The target is a MerR family transcriptional regulator from Rhodopirellula europaea, possibly a single domain of it.

Target sequence: MEKLDNYLTIKNAAAFLGVSQNTVRNWGRAGKIPMHRNPVNGYRLFKQSDLEQLLNEAEKSRTVPRKAR

Starting nanobody, numbered sequentially along the chain: QVQLQESGGGLVQPGGSLRLSCAASGFTGNPFAMGWFRQAPGKEREFVAASIPPLGLTNYADSVKGRFTISTDNAKNTVYLQMNSLNSGDTAVYYCAADTRGFLDIESEENYDYWGQGTQVTVSS

The predicted pose of the binder on its target:
């Protein structure tokens, strides 16, 4: 059974990612994170699973200077 | 050793354009993020623009949005800042910065662990 997603406002999405609300707004506007609209009030919403995927991709994309692990 | 080397600064008339370059060396691959900050005399250093090439993400300070464009050449480990429609408020020393730790908050200078020496951009009146 698929896990139900939480939908986050811009404020909560920014806190989740550790970025500014303006950054979330810009990335949503640019289509870099999928953005949804609350059908009742029109607020921008972001699925928590999409934000988690972004964090995981950031973790996978780390680089380090010449030091070996 | 890790190095960031800016180039392309200079004197330009209002309304003019410049392209800054920052070449990164000494990393085991491309940095996670590269960005530009600037500091005018007597002011705190401020965010200008940054890119996270592996994620295809960019961000710009509101004061430069629509006028400046950041781009990257991953084969050369180089980031560019195309600056158009320059005005006197753009006069500053421009610094290149790189983050290897994977911080998504690319507006925060504290998240960049490598810095260049800076290149002067002067917009004459």
């Amino acid at each position: 059974m698929e896990k139900l997603d939480n939908y986050l406002t811009i404020k909560n999405a920014a806190a989740f990612l550790g970025v500014s609300q303006n950054t979330v707004r810009n990335w949503g506007r640019a289509g870099k994170i999928p953005m949804h609209r609350n059908p009742v009030n029109g607020y921008r919403l972001f699925k928590q699973s999409d934000l988690e995927q972004l964090l995981n991709e950031a973790e996978k994309s780390r680089t380090v200077p010449r030091k070996a692990r | 050793q890790v190095q960031l080397q800016e180039s392309g600064g200079g004197l330009v008339q209002p309304g003019g354009s410049l392209r800054l370059s920052c070449a990164a060396s000494g990393f085991t691959g491309n940095p996670f993020a590269m960005g530009w900050f600037r500091q005018a005399p007597g002011k705190e250093r401020e965010f200008v623009a940054a890119s996270i090439p592996p994620l295809g993400l960019t961000n710009y300070a509101d004061s430069v949005k629509g006028r400046f464009t950041i781009s990257t050449d991953n084969a050369k480990n180089t980031v560019y800042l195309q600056m158009n429609s320059l005005n006197s408020g753009d006069t500053a020393v421009y610094y290149c910065a790189a983050d290897t730790r994977g911080f998504l908050d690319i507006e925060s200078e504290e998240n960049y662990d490598y810095w260049g020496q800076g290149t002067q951009v002067t917009v004459s009146s």

All structures and binding effects described here are computed predictions, not laboratory measurements.

## Mutant 1

For N59L, predicted binding to the target is higher. In CDR2, N59 hydrogen-bonds to target T23 and N26, and leucine rests against the same helical residues. Nonpolar contact seems to serve better here, perhaps because it costs less in shed water. In CDR3, T100 gains contact with target P65, while R101 loses a backbone hydrogen bond to target R62. This mutant becomes the running best.

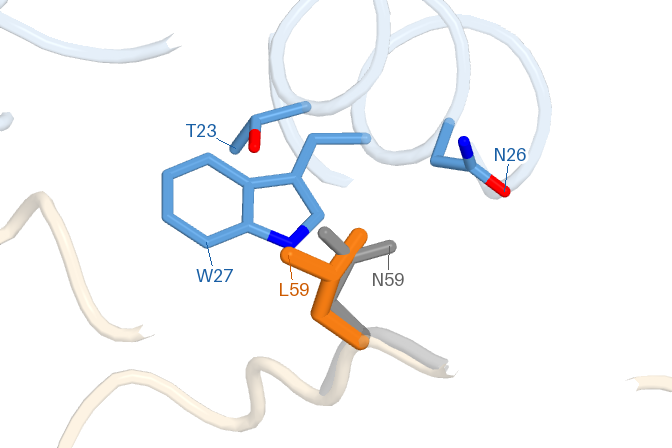
N59L beside target T23, N26 and W27, with the old side chain gray, the new one orange and target residues blue. In every panel, a dashed line is a polar contact in that particular model; the description keeps to bonds found in a majority of the models.

## Mutant 2

The predicted binding outlook for L57T+E107S is strongly negative. The mutant has no reliable pose and is dropped. In the running best, CDR2's L57 lies against target W27 and K32, and CDR3's E107 hydrogen-bonds to target S20. Both replacements are shorter and may fall short of these partners.

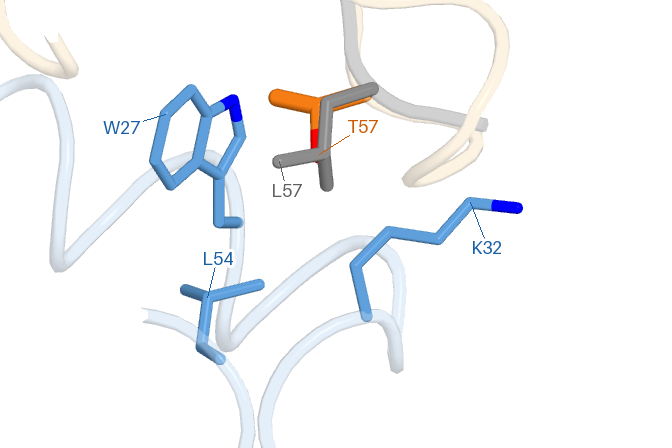
L57T overlaid on the running best's pose, near target W27, K32 and L54.

## Mutant 3

The P54I+L55F+L59N+E107D variant is expected to be far less able to bind. It cannot be placed with confidence and is discarded. The mutations disturb CDR2 contacts along a target helix, P54 with target S61 and L55 with target E57 and A58. They also undo the leucine at 59 and shorten the acid at 107, so no single cause stands out.

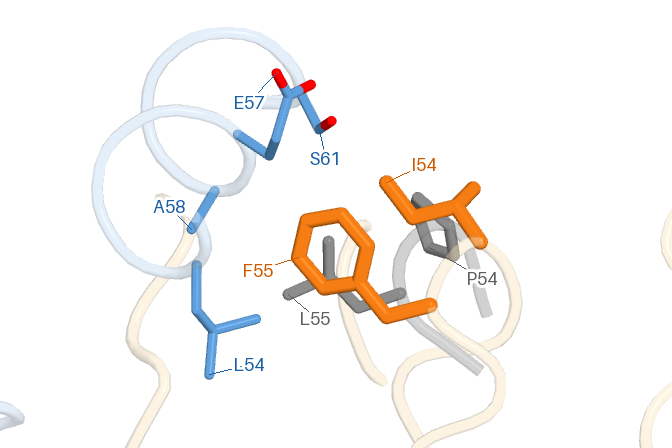
L55F and P54I with target L54, E57, A58 and S61.

## Mutant 4

For T28W+N30F, computed binding is higher. In CDR1, T28 only grazes the target's V64–R66 loop. W28 lies against target V64 and R66 and forms a backbone-to-backbone hydrogen bond with V64. F30 keeps the backbone bond that N30 makes to target T63, while binder T100 leaves target P65. Closer pairing with the loop may explain the gain, though neither mutation is tested alone here. Both enter the running best.

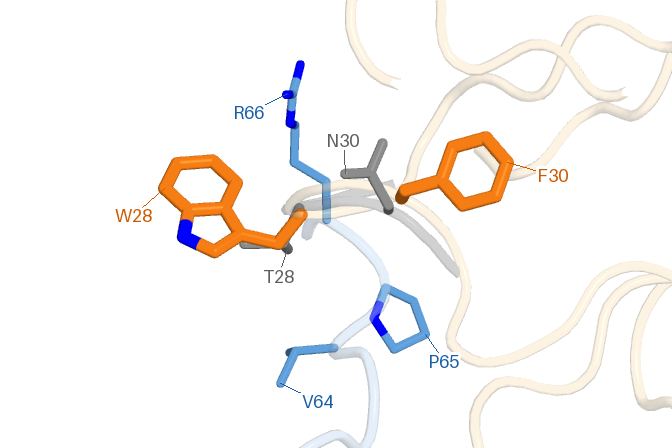
T28W and N30F with target V64, P65 and R66.

## Mutant 5

The modelled binding outlook for F27L+S108R is neutral. CDR1's L27 keeps the phenylalanine's contact with target T63 and its backbone bond to target R66, and adds target P65. Position 108 in CDR3 has no lasting contact as serine or arginine, and binder L104 loses target L55. The running best stands.

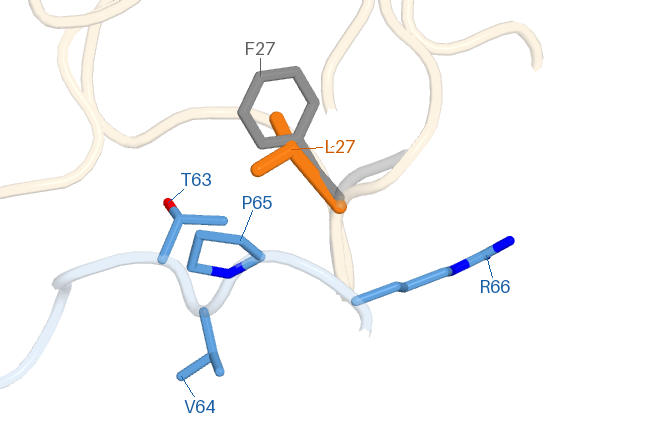
F27L with target T63, V64, P65 and R66.

## Mutant 6

The F27L variant is predicted to be about as able to bind as the running best. L27 makes the same contacts as in mutant 5, and framework V2 also reaches target P65. The aromatic ring therefore looks dispensable, and S108R appears to have made little difference. The mutation is not kept at this stage.

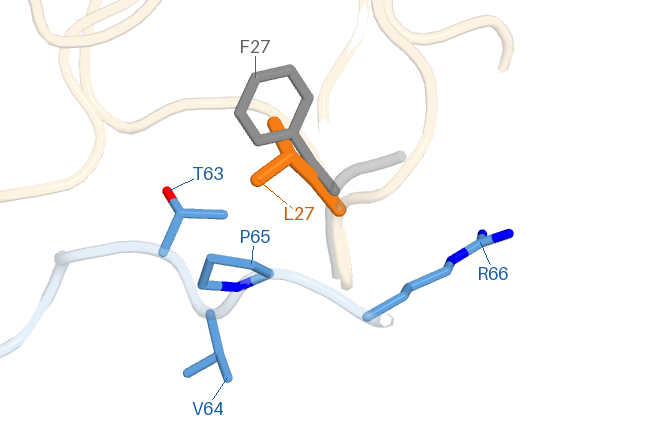
F27L as a single mutation, with target T63, V64, P65 and R66.

## Mutant 7

For I52Y, predicted binding is lower. CDR2's I52 touches target W27, whereas tyrosine merely brushes target A58 and S61, and the pose shifts. CDR1 gains contacts with target R66 and K67, but binder F32 loses target A58 and T63, and binder P54 loses target S61. The ring is probably too bulky for the original seating, so I52 stays.

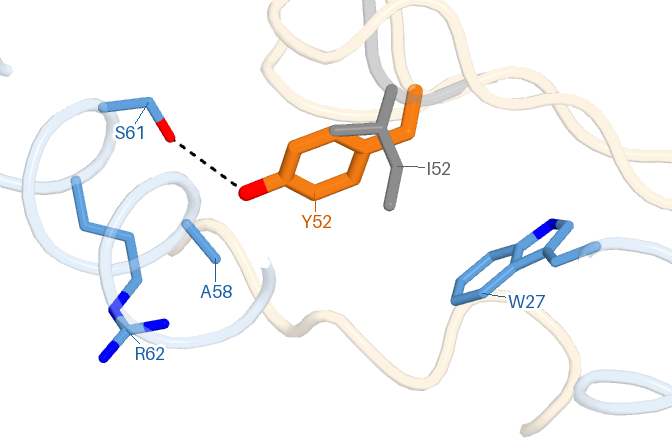
I52Y with target W27, A58, S61 and R62.

## Mutant 8

The computed binding outlook for L57I is strongly negative. Isoleucine still meets target W27 and K32 and adds target L54, while binder I52 loses target W27. These contacts hardly explain so large a drop. Branching next to the backbone, shared with the threonine of mutant 2, may fit this site poorly. L57 stays.

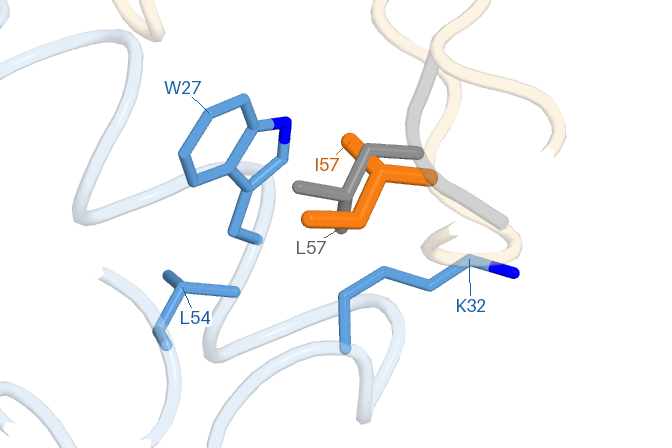
L57I with target W27, K32 and L54.

## Mutant 9

The I52L+P54F+G56D+Y114T variant is expected to be far less able to bind. No dependable pose emerges, and it is set aside. In the running best, I52 meets target W27, P54 meets target S61, and G56 makes a backbone hydrogen bond to target K32. CDR3's Y114 only skims target P65. Added bulk or lost glycine flexibility could distort CDR2, but the effects cannot be separated.

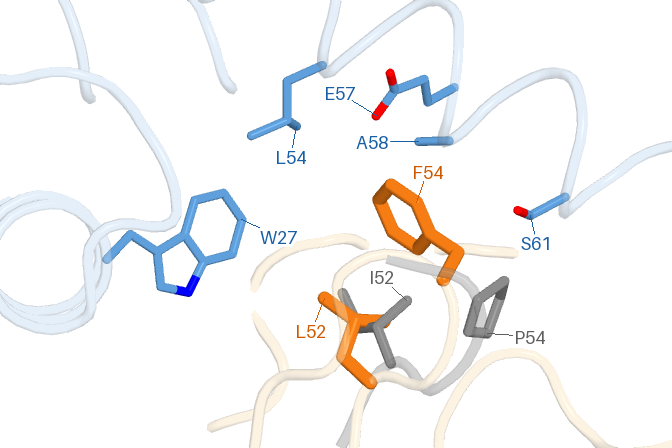
P54F and I52L with target W27, L54, E57, A58 and S61.

## Mutant 10

For F27L+F32S+P54K+S108R, modelled binding is higher. CDR1's S32 gives up the phenylalanine's contacts with target A58 and T63 but hydrogen-bonds to the backbone of target S61. K54 bonds to the backbone of target K60, and both new residues still touch S61. Backbone carbonyls at a helix end often lack partners, which may favor these donors.

L27 contacts target P65 and keeps its bond to R66, while R108 has no stable partner. Binder V2 gains target P65, binder L104 gains target L17, and binder I52 loses target W27. Since F27L+S108R was neutral earlier, F32S and P54K are the likelier contributors, singly or together. All four enter the running best.

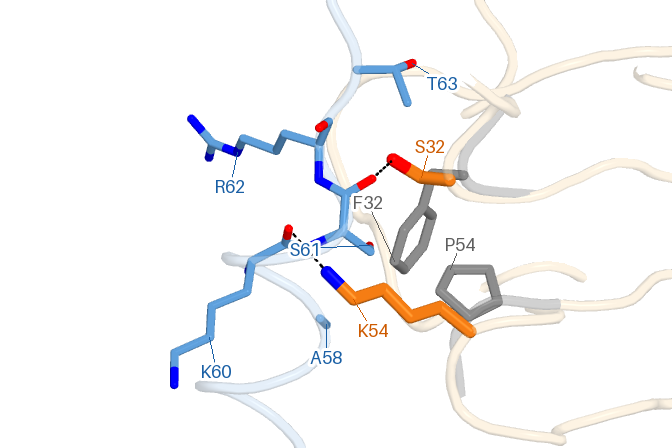
F32S and P54K with target A58, K60, S61, R62 and T63.

## Mutant 11

The predicted binding outlook for R101P+G102Y is strongly negative. The mutant finds no credible pose and is dropped. Both original CDR3 residues sit lightly against target R62, with G102 also near target A58 and S61. Proline restricts the backbone and tyrosine needs much more room than glycine, so either could reshape the loop.

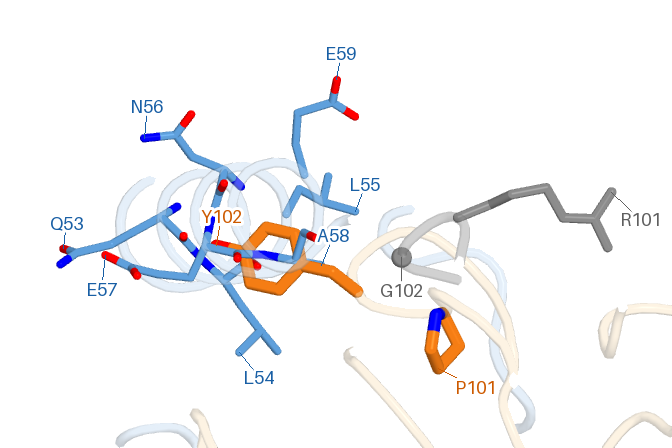
G102Y and R101P overlaid on the running best's pose, beside target Q53 through E59.

## Mutant 12

The L27N+F30Y+R101N+Y114H variant is predicted to be far less able to bind. N27 loses the leucine's hold on target P65 and R66. Y30 and H114 lose faint contacts with target T63 and P65, respectively, while N101 stays marginally near target R62. Binder V2 leaves target P65, and the backbone bonds from binder G26 and W28 to target R66 and V64 disappear. Release of this loop plausibly explains the drop, whichever mutation triggers it. None is kept.

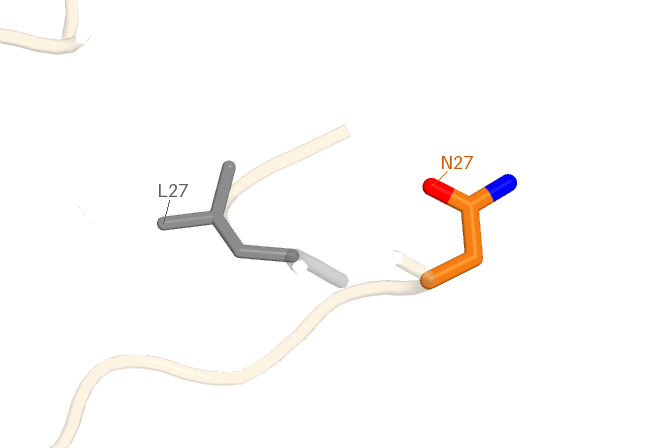
L27N with the running best overlaid on the mutant's pose, and no target residue near enough to draw.

## Mutant 13

For W28T+F30N+S32F+L59N, computed binding is much lower. All four restore starting residues. T28 and N30 still hydrogen-bond to target V64 and T63, and N59 bonds to target T23 and W27. F32 regains target A58 but lacks the serine's bond to target S61. In CDR3, L104, I106 and E107 lose target L17, W27 and S20, respectively, suggesting that the damage spreads beyond the mutated sites. The running best stands.

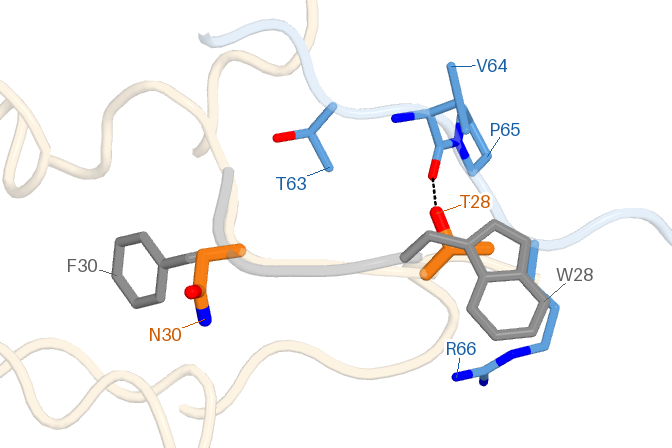
W28T and F30N with target T63, V64, P65 and R66.

## Mutant 14

The modelled binding outlook for S32G+Y114H is strongly negative. Glycine has no hydroxyl to bond to target S61 and makes no lasting contact. H114 loses the tyrosine's slight touch on target P65, and binder L104 loses target L17. The missing serine is an appealing explanation, but Y114H also occurs in mutant 12 and may contribute. Neither is kept.

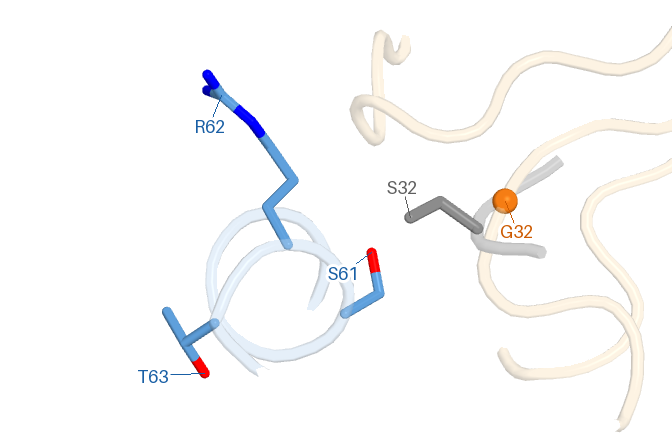
S32G with target S61, R62 and T63.

## Mutant 15

The L59W variant is expected to be far less able to bind. It yields no trustworthy pose. The space against target T23 and N26 apparently accommodates leucine but not a large, rigid indole, so L59 stays.

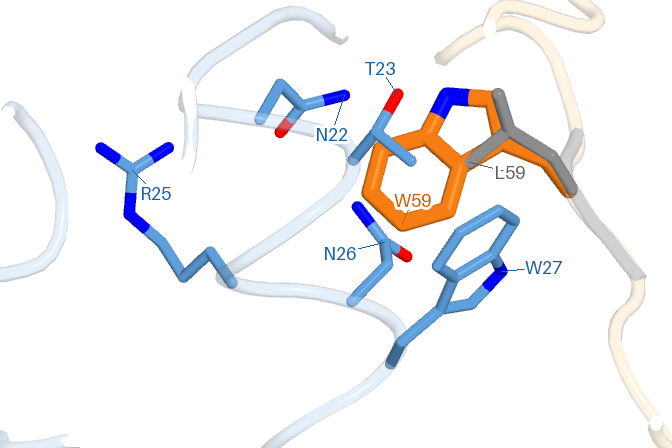
L59W overlaid on the running best's pose, near target N22, T23, R25, N26 and W27.

## Mutant 16

For W28T, predicted binding is steady. Threonine keeps the backbone pairing and contact with target V64 and adds a side-chain hydrogen bond to that residue's backbone. This may offset its lost contact with target R66 and binder L27's with target P65. Tryptophan seems unnecessary in this background, but with no gain, W28 stays.

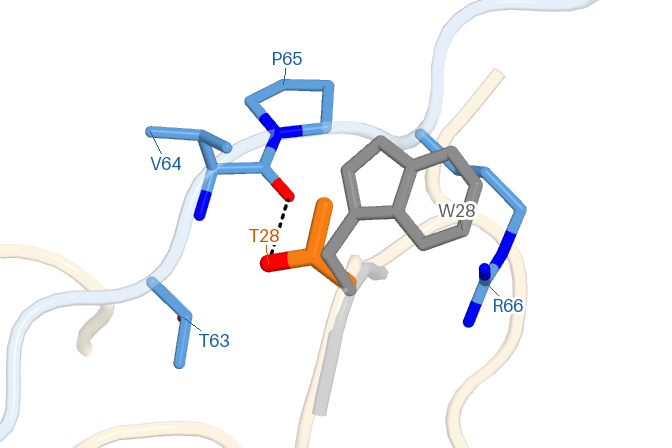
W28T with target T63, V64, P65 and R66.

## Mutant 17

The computed binding outlook for L27F+K54I+L59N+R108D is strongly negative. The pose is too uncertain to interpret, and the mutant is discarded. It removes K54's hydrogen bond to target K60 and the favored leucine against target T23 and N26. These are likelier causes than the phenylalanine at 27, which was tolerated earlier, although the charge reversal at 108 is untested alone.

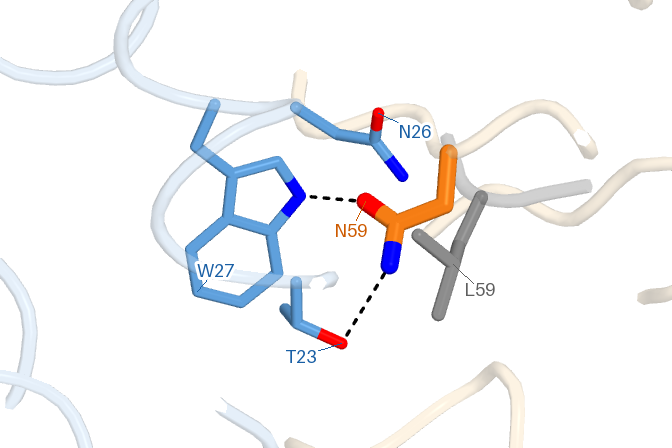
L59N with target T23, N26 and W27.

## Mutant 18

The W28T+F30R variant is predicted to be far less able to bind. Neither new residue holds a stable contact, binder L27 loses target P65, and binder S32 loses its bond to target S61. Because W28T alone is neutral, F30R is implicated, at least alongside T28. F30 only grazes target T63, so it may support CDR1's shape, or arginine may be repelled by this basic stretch of the target. The mutant is not kept.

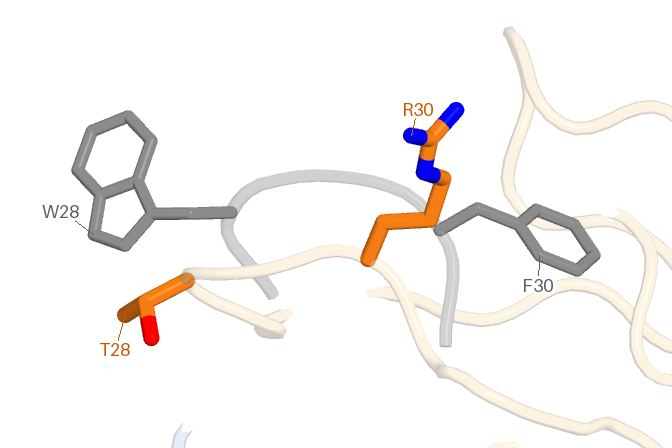
W28T and F30R with the running best overlaid on the mutant's pose, and no target residue near enough to draw.

## Best design and design preferences

Mutant 10 is the best overall, carrying F27L+T28W+N30F+F32S+P54K+N59L+S108R. Its predicted binding is far better than the starting design's, with moderate confidence in the modelled interface.

Final sequence: QVQLQESGGGLVQPGGSLRLSCAASGLWGFPSAMGWFRQAPGKEREFVAASIPKLGLTLYADSVKGRFTISTDNAKNTVYLQMNSLNSGDTAVYYCAADTRGFLDIEREENYDYWGQGTQVTVSS

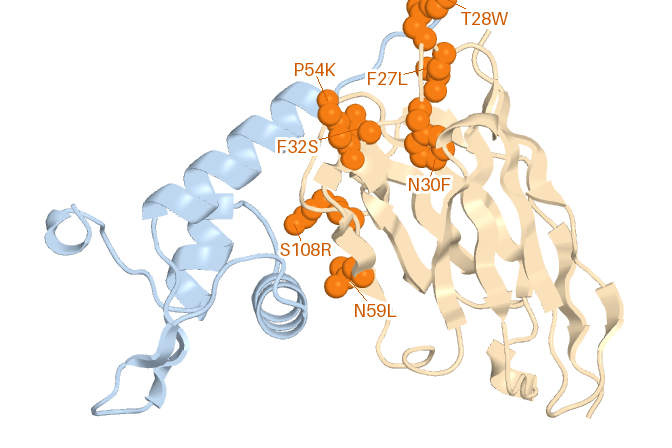
The final complex, with the target pale blue, the binder pale orange and side chains that differ from the start as orange spheres.

Along the target's T63–R66 loop, the predictions favor backbone hydrogen bonds from binder positions 26 to 28 and 100. Leucine or phenylalanine serves at 27, tryptophan or threonine at 28, and phenylalanine is best retained at 30. At the helix end formed by target K60 and S61, they favor the hydrogen-bond donors S32 and K54, introduced together.

Around target T23, N26 and W27, they favor leucines at binder 57 and 59. The best design also keeps binder L55 against target E57 and A58, and binder L104 among target L17, W27, L54, L55 and A58. Binder E107 bonds to target S20 and T23, and framework K65 to target N26. These last four binder residues are never mutated alone.

The predictions argue most directly against tyrosine at 52, isoleucine at 57, tryptophan at 59 and, alongside T28, arginine at 30. Y114H, R101P+G102Y and shorter side chains at 107 also warrant caution, though they fare poorly only in combinations that leave the cause uncertain.